Engineer: Here are the two chains. The target is a PIN domain-containing protein from Actinomycetota: MLILDSGGLSRLSQRTRRAAALIAALRDENLWPPVVPTVVIAESTSGAARTDTNVNRLLKSCDVETIVPETTARRAGYLRARAGAGSAVDALLVAMAEPGGTVLTGDRADLEALAAHAQGVVVEVV
The starting binder is a nanobody, numbered straight along its chain: QVQLVESGGGSVQAGGSLRLSCVASGDTFSINVAGWFRQAPGKEREGVAALDTDDGETYYADSVKGRFTVSLDNAKNTVYLQMNSLKPEDTALYYCAAGPLFSEDPTDELFFFYWGQGTQVTVSA

The predicted pose of the binder on its target:
């Protein structure tokens, strides 16, 4: 399972050769399509169609996750308390990736602090 | 998964026209770029035309500008290549291709995840 945070979603949505190469590599590793929780969409879009164009296009190729079970939310709270770092969204992403999933991000620090307390979660920076 | 099936290839004399079709099926909602590539005997495959499936923005190789037109019928999940004023050097196996991302240089195969089997176009002098 591959989960995007807002930074990962933003960077993969760029109309560049680099973004395309990253997507192709993810497909070759059987990590495509990625999962995007709706809380990440809330962080990544403004509602202005011109501003959101690239993100909206990439989201068409993603699995948008609309459900956060209470057990996952409580797991996120536990991870956040143990790590002493990261937002509620960061902790939810790490909890959703358990076990053995990957979180793709633009900023490693908070997610790695959370992942240190999680089961087999990998954090990758783009 | 997306499947692409080309049709409309054939033989034509120089100056003639052909219209290629490519029908997409499966998870077509995830497609953001569709295009056409060609491979002539003894040459590497090259990008011919591409289209942004959302706003219809198009790109053409210099060798086909003004002669070829790419278009999309969303209702039929079909992309077309109208080829006019055909030349013998247009003789090639033509492939439909699609992918998740339209870029500044959509002739790069890296942007295309799904490929058809190809349809032959032969232009005689």
């Amino acid at each position: 399972m591959l989960i995007l945070d807002s930074g990962g979603l933003s960077r993969l949505s760029q109309r560049t050769r680099r973004a395309a190469a990253l997507i192709a590599a993810l497909r070759d590793e059987n990590l495509w399509p990625p999962v995007v929780p709706t809380v990440v969409i809330a962080e990544s879009t403004s509602g202005a169609a011109r501003t959101d164009t690239n993100v909206n296009r990439l989201l068409k190729s993603c699995d948008v996750e609309t459900i956060v079970p209470e057990t996952t939310a409580r797991r996120a709270g536990y991870l956040r308390a143990r790590a002493g770092a990261g937002s509620a969204v960061d902790a939810l992403l790490v909890a959703m990736a358990e076990p053995g999933g990957t979180v793709l991000t633009g900023d490693r620090a908070d997610l790695e602090a959370l992942a240190a307390h999680a089961q087999g979660v990998v954090v990758e920076v783009v | 998964q997306v499947q692409l099936v080309e049709s409309g290839g054939g033989s034509v004399q120089a100056g003639g026209s052909l219209r290629l079709s490519c029908v997409a099926s499966g998870d077509t909602f995830s497609i953001n770029v569709a295009g056409w590539f060609r491979q002539a005997p003894g040459k590497e495959r090259e990008g011919v035309a591409a289209l942004d499936t959302d706003d219809g923005e198009t790109y053409y190789a210099d060798s086909v500008k003004g002669r070829f037109t790419v278009s999309l019928d969303n209702a039929k999940n079909t992309v077309y290549l109208q080829m006019n004023s055909l030349k013998p050097e247009d003789t090639a196996l033509y492939y439909c291709a699609a992918g998740p991302l339209f870029s500044e240089d959509p002739t790069d195969e890296l942007f295309f995840f799904y490929w058809g089997q190809g349809t032959q176009v032969t232009v005689s002098a």
Which part of the target matters here?

Analyst: The modelled site is a helical face with an adjoining loop. It is rich in positive charge, from Arg15, Arg17, Arg27, Arg57 and Lys60. Between these lie small or greasy residues, including Ala20, Ala21, Ile23 and Ala24, with Trp32 at one edge. Every structure and every binding outcome we discuss is a computer model's prediction; no assay has measured any of it.

Engineer: Start with CDR1. Would you expect Phe29 to Ile to loosen this binder's hold on the target?

Analyst: Yes, the hold is predicted to loosen, so the starting sequence remains the working design. Neither version is placed confidently on the target, so there are no dependable contacts at residue 29 to compare. The change swaps an aromatic ring for a smaller, branched greasy side chain, but the contacts don't show why that should matter.

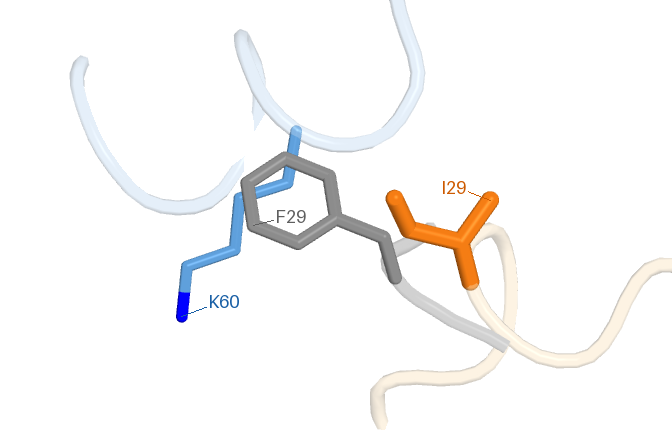
Phe29 to Ile in the binder, with the old side chain in gray, the new one in orange and the target's Lys60 in blue. Here and below, any dashes link polar atoms that lie close in one sampled model; a bond that most other predictions lack is treated as absent in the text.

Engineer: The next design pairs Asn32 to Arg in CDR1 with Phe113 to Asn in CDR3. Is binding to the target diminished in this variant?

Analyst: Yes, it is predicted to be diminished, and neither mutation is kept. The model again gives no reliable placement before or after. Arg32 brings positive charge to a site already full of it, which may be unhelpful, while Asn113 gives up an aromatic ring. The two changes came together, so their effects can't be separated.

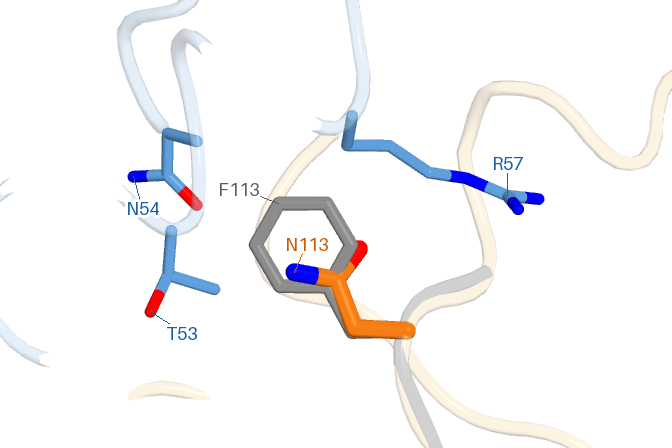
Phe113 to Asn in the binder, with the old binder laid onto the new pose and the target's Thr53, Asn54 and Arg57 shown.

Engineer: Back to residue 29, this time Phe29 to Tyr. Would you be able to tell me whether it damages the interface between this binder and the target?

Analyst: Binding likely holds: the prediction is about level with the working design, which stays as it was. Tyr29 is now modelled against the target's Lys60, where Phe29 had no dependable contact. Tyrosine keeps the aromatic ring and adds a hydroxyl, so a similar result is plausible.

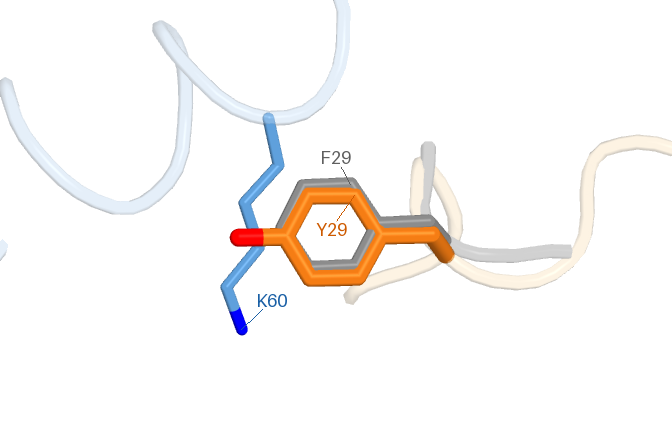
Phe29 to Tyr in the binder, beside the target's Lys60.

Engineer: Now CDR2, with Asp52 to Arg. Is binding to the target preserved, improved, or reduced?

Analyst: Reduced, according to the prediction, so Asp52 stays. No trustworthy contact is seen for either side chain. Still, the mutation replaces a negative charge with a positive one opposite a face rich in arginine and lysine, so repulsion is a reasonable inference.

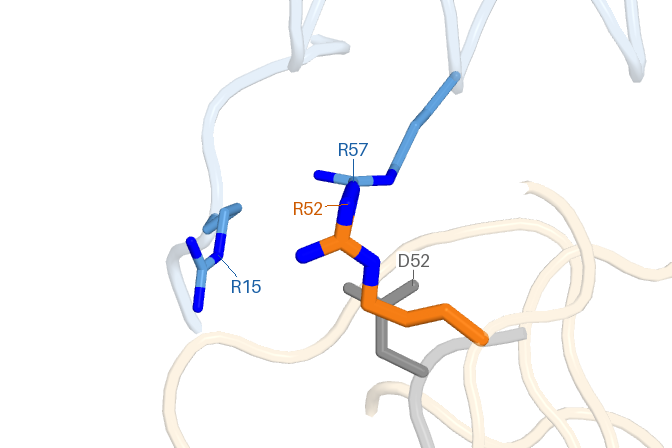
Asp52 to Arg in the binder, with the target's Arg15 and Arg57.

Engineer: The next design changes two CDR3 residues, Asp105 to Glu and Leu110 to Glu. Would you expect the pair to loosen the binder's hold?

Analyst: No, the pair is predicted to tighten it, and by a large margin. Both mutations are carried into the working design. Before them, neither position had a dependable contact. Now Glu105 lightly touches the target's Arg17, and Glu110 rests against Ala24. The extra negative charge probably suits this basic face, although Glu110's listed contact is with an alanine rather than a charged residue. Nothing here tells us which mutation matters more.

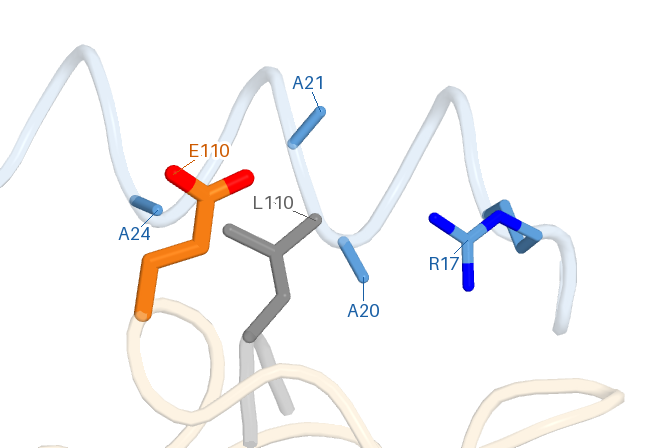
Leu110 to Glu in the binder, with the target's Arg17, Ala20, Ala21 and Ala24.

Engineer: Next to Glu105 sits Pro106, also in CDR3. Is binding diminished in the Pro106 to Gly variant?

Analyst: No; it is predicted to be greatly enhanced, and Gly106 joins the working design. Pro106 had no steady contact, and Gly106 itself only grazes the target's Arg17. The larger changes are nearby: Ser103 now hydrogen-bonds to the backbone of Arg17, and Glu104 packs against Arg15 and forms a salt bridge with it. Phe102 gives up its own contacts with Arg15. Glycine is more flexible than proline, which may let the loop settle differently.

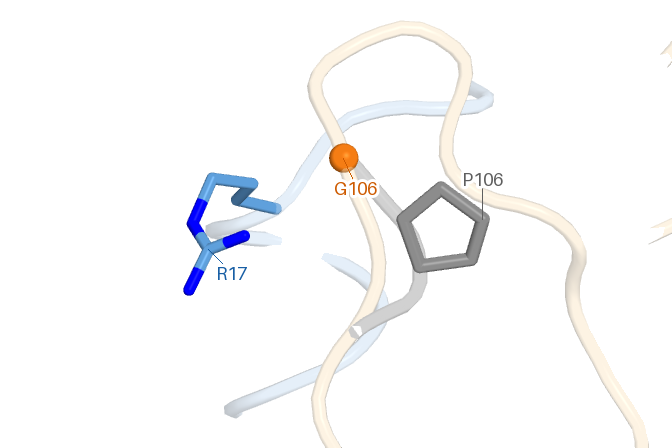
Pro106 to Gly in the binder, with the old binder laid onto the new pose and the target's Arg17 shown.

Engineer: Staying in CDR3, take Glu104 to Gln together with Phe113 to Asp. Would you be able to tell me whether they damage the interface?

Analyst: Yes, binding likely suffers, and severely, so the working design is unchanged. In it, Glu104 pairs with the target's Arg15 through charge, packing and a backbone-to-backbone hydrogen bond. Phe113 packs among Ile23, Arg27 and Trp32, and its backbone bonds to Arg27. The variant has no confident placement. Gln104 lacks the charge and Asp113 lacks the ring, so either could contribute, but the pair leaves the blame undivided.

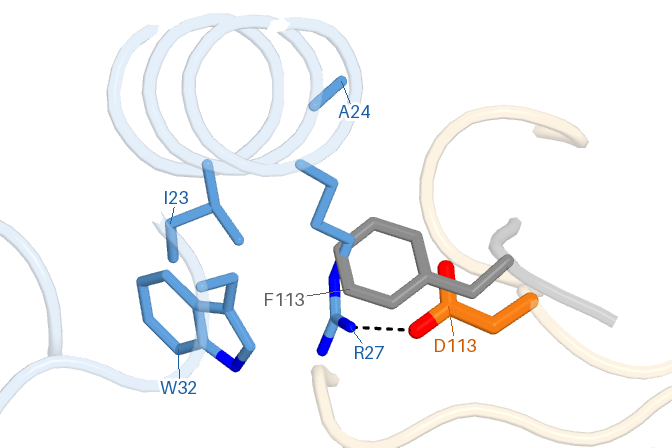
Phe113 to Asp in the binder, with the target's Ile23, Ala24, Arg27 and Trp32.

Engineer: What about Asn32 to Gly in CDR1 with Gly106 to Ser in CDR3? Is binding preserved, improved, or reduced?

Analyst: Reduced, and by a wide margin in the prediction; neither mutation is kept. Asn32 hydrogen-bonds to the target's Lys60, Ser61 and the backbone of Arg57, and Gly32 has no side chain to replace those bonds. Ser106 actually gains a hydrogen bond to Arg17, yet Leu101 loses its packing on Ala20 and Glu105 loses contacts with Thr16 and Arg17. Losing Asn32's bonds is a likely factor, but the shared design doesn't prove it.

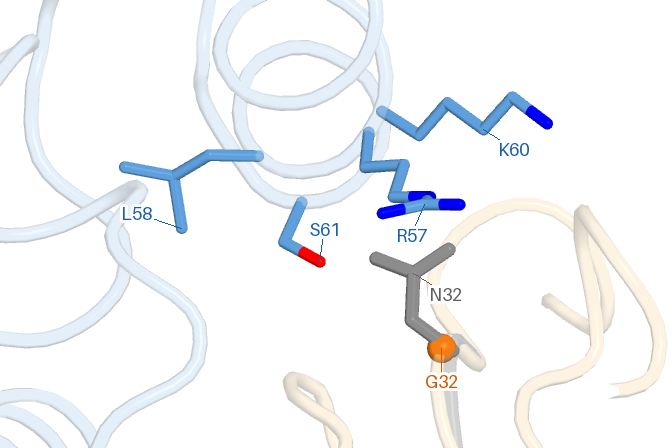
Asn32 to Gly in the binder, with the target's Arg57, Leu58, Lys60 and Ser61.

Engineer: Next is Asp54 to Pro in CDR2 with Gly106 to Ile in CDR3. Would you expect that to loosen the hold?

Analyst: Yes, it is predicted to loosen greatly, so both original residues stay. Asp54 forms salt bridges with the target's Arg57 and Lys60, whereas Gly106 makes only slight contact with Arg17. The variant loses its confident placement. Proline can't supply the missing negative charge, which may be part of the problem, but the bulkier Ile106 arrived at the same time.

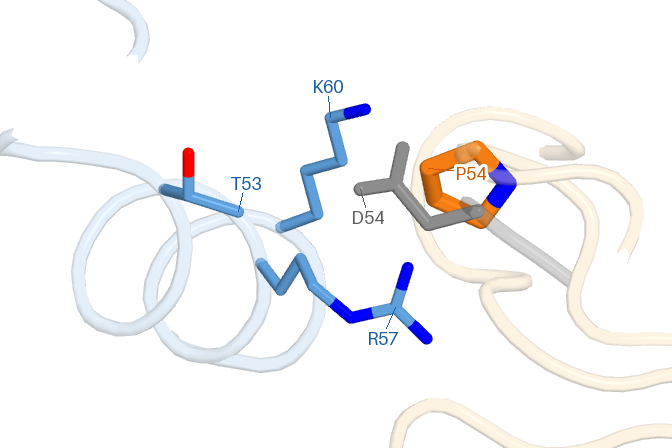
Asp54 to Pro in the binder, with the target's Thr53, Arg57 and Lys60.

Engineer: Residue 29 again, now Phe29 to Asp. Is binding to the target diminished?

Analyst: No; it is predicted to be essentially undiminished, though not better, so Phe29 stays. Phe29 packs against the target's Lys60, while Asp29 only brushes it. Asn32 also loses its hydrogen bond to Lys60, but Pro100 picks up packing on Trp32 and Phe102 on Arg15. Those gains may offset the losses.

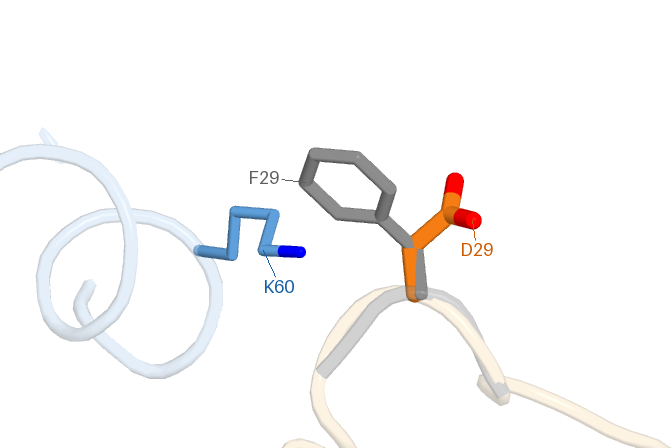
Phe29 to Asp in the binder, beside the target's Lys60.

Engineer: Two CDR3 aromatics change next: Phe102 to Tyr and Phe113 to Ile. Would you be able to tell me whether this damages the interface?

Analyst: Yes, binding likely suffers badly, and the working design stands. Phe102 has only a glancing contact with the target's Arg15, but Phe113 is engaged with Ile23, Arg27 and Trp32. No reliable pose remains for the variant. Ile113 is still greasy but has no aromatic ring, so greasiness alone may not be enough there. Tyr102 can't be excluded as a contributor.

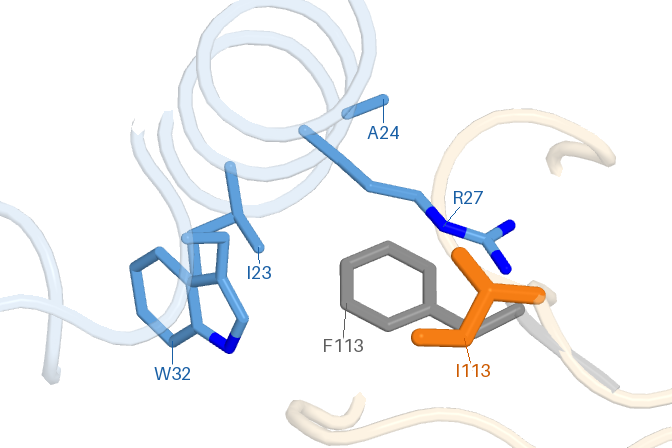
Phe113 to Ile in the binder, with the variant laid onto the earlier design's pose and the target's Ile23, Ala24, Arg27 and Trp32 shown.

Engineer: And Phe29 to Leu in CDR1 with Phe111 to Glu in CDR3? Is binding preserved, improved, or reduced?

Analyst: Reduced, again by a large predicted margin, so neither is adopted. Phe111 packs against the target's Arg17, Ala20 and Ala21, and Phe29 against Lys60. With both replaced, the confident placement disappears. A charged Glu111 is poorly suited to the two alanines, a plausible cause, but Leu29 changed as well.

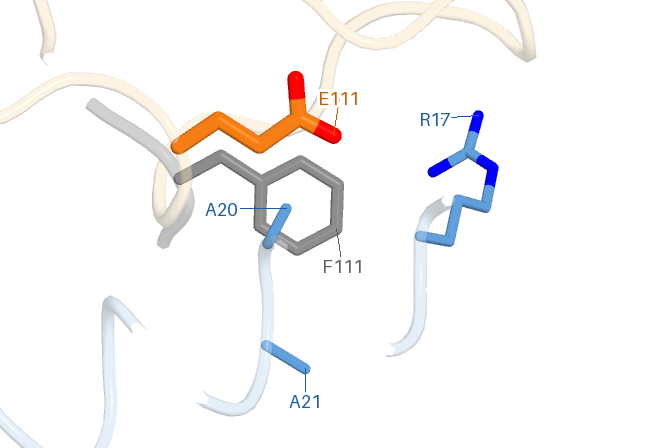
Phe111 to Glu in the binder, with the target's Arg17, Ala20 and Ala21.

Engineer: Asn32 to Asp is a single mutation in CDR1. Would you expect it to loosen the hold?

Analyst: Yes, it is predicted to loosen dramatically, and Asn32 stays. Asn32's hydrogen bonds to Lys60, Ser61 and the backbone of Arg57, along with its packing on Arg57, are no longer confidently seen. This one is puzzling: a negative charge near Arg57 and Lys60 might have been expected to help. The contacts show what is lost, not why.

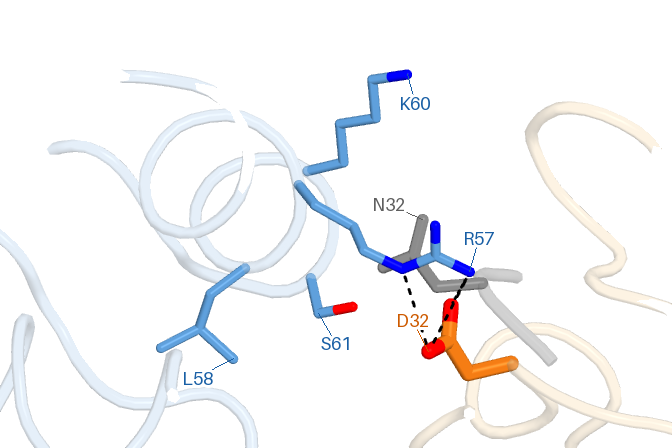
Asn32 to Asp in the binder, with the target's Arg57, Leu58, Lys60 and Ser61.

Engineer: In CDR2, is binding diminished by Asp55 to Asn?

Analyst: Yes, it is predicted to be diminished, plainly though not drastically, so Asp55 remains. Asp55 forms salt bridges with the target's Arg15 and Arg57. Asn55 is similar in size but neutral, and it merely grazes both arginines. A new backbone hydrogen bond from Thr107 to Arg17 apparently doesn't make up for the lost charge pairing.

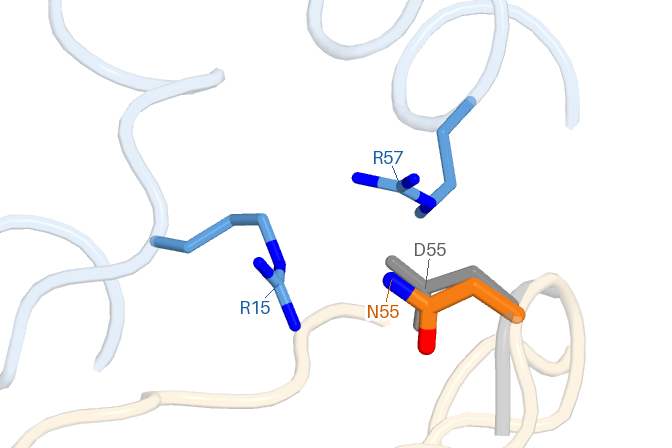
Asp55 to Asn in the binder, with the target's Arg15 and Arg57.

Engineer: Then Asp52 to Ala and Asp55 to Gln, both in CDR2. Would you be able to tell me whether they damage the interface?

Analyst: Yes, binding likely suffers heavily, and the working design doesn't change. Both aspartates form salt bridges with the target's Arg15 and Arg57, and both replacements are neutral. The variant has no confident placement, consistent with a need for negative charge here, though the pair doesn't reveal each residue's share.

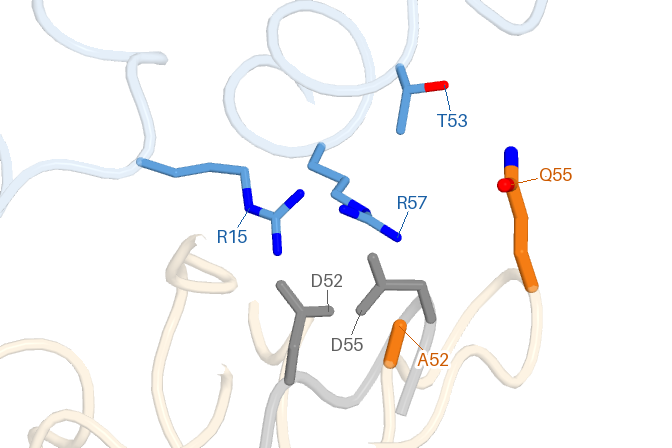
Asp52 to Ala and Asp55 to Gln in the binder, with the target's Arg15, Thr53 and Arg57.

Engineer: Which design comes out on top overall?

Analyst: The one carrying Asp105 to Glu, Leu110 to Glu and Pro106 to Gly, predicted to be far better than the start: QVQLVESGGGSVQAGGSLRLSCVASGDTFSINVAGWFRQAPGKEREGVAALDTDDGETYYADSVKGRFTVSLDNAKNTVYLQMNSLKPEDTALYYCAAGPLFSEEGTDEEFFFYWGQGTQVTVSA

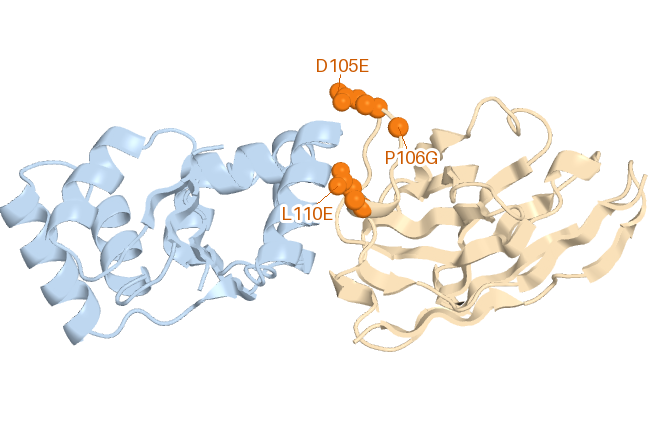
The whole final complex, with the target in pale blue, the binder in pale orange and the side chains that differ from the start as orange spheres.

Engineer: So what does this target want from a binder?

Analyst: The predictions favor negative charge facing its arginines and lysine. In CDR2, keep Asp52, Asp54 and Asp55. Neutral Asn55 is worse on its own, and so is positive Arg52. In CDR3, Glu104 pairs with Arg15, and glutamates at 105 and 110 help as a pair.

Charge isn't welcome everywhere. Position 32 favors asparagine, since even Asp32 fails alone. Phe111 and Phe113 fill the greasier parts of the site, and every design that replaces either one does worse, though always alongside another mutation. Position 29 is more forgiving: Phe, Tyr and Asp come out about level, while Ile is worse. Glycine at 106 beats proline; serine and isoleucine there appear only in losing pairs, so their own effects remain open.

The things to avoid are added positive charge, neutral stand-ins for the CDR2 aspartates, and loss of the aromatic rings at 111 and 113.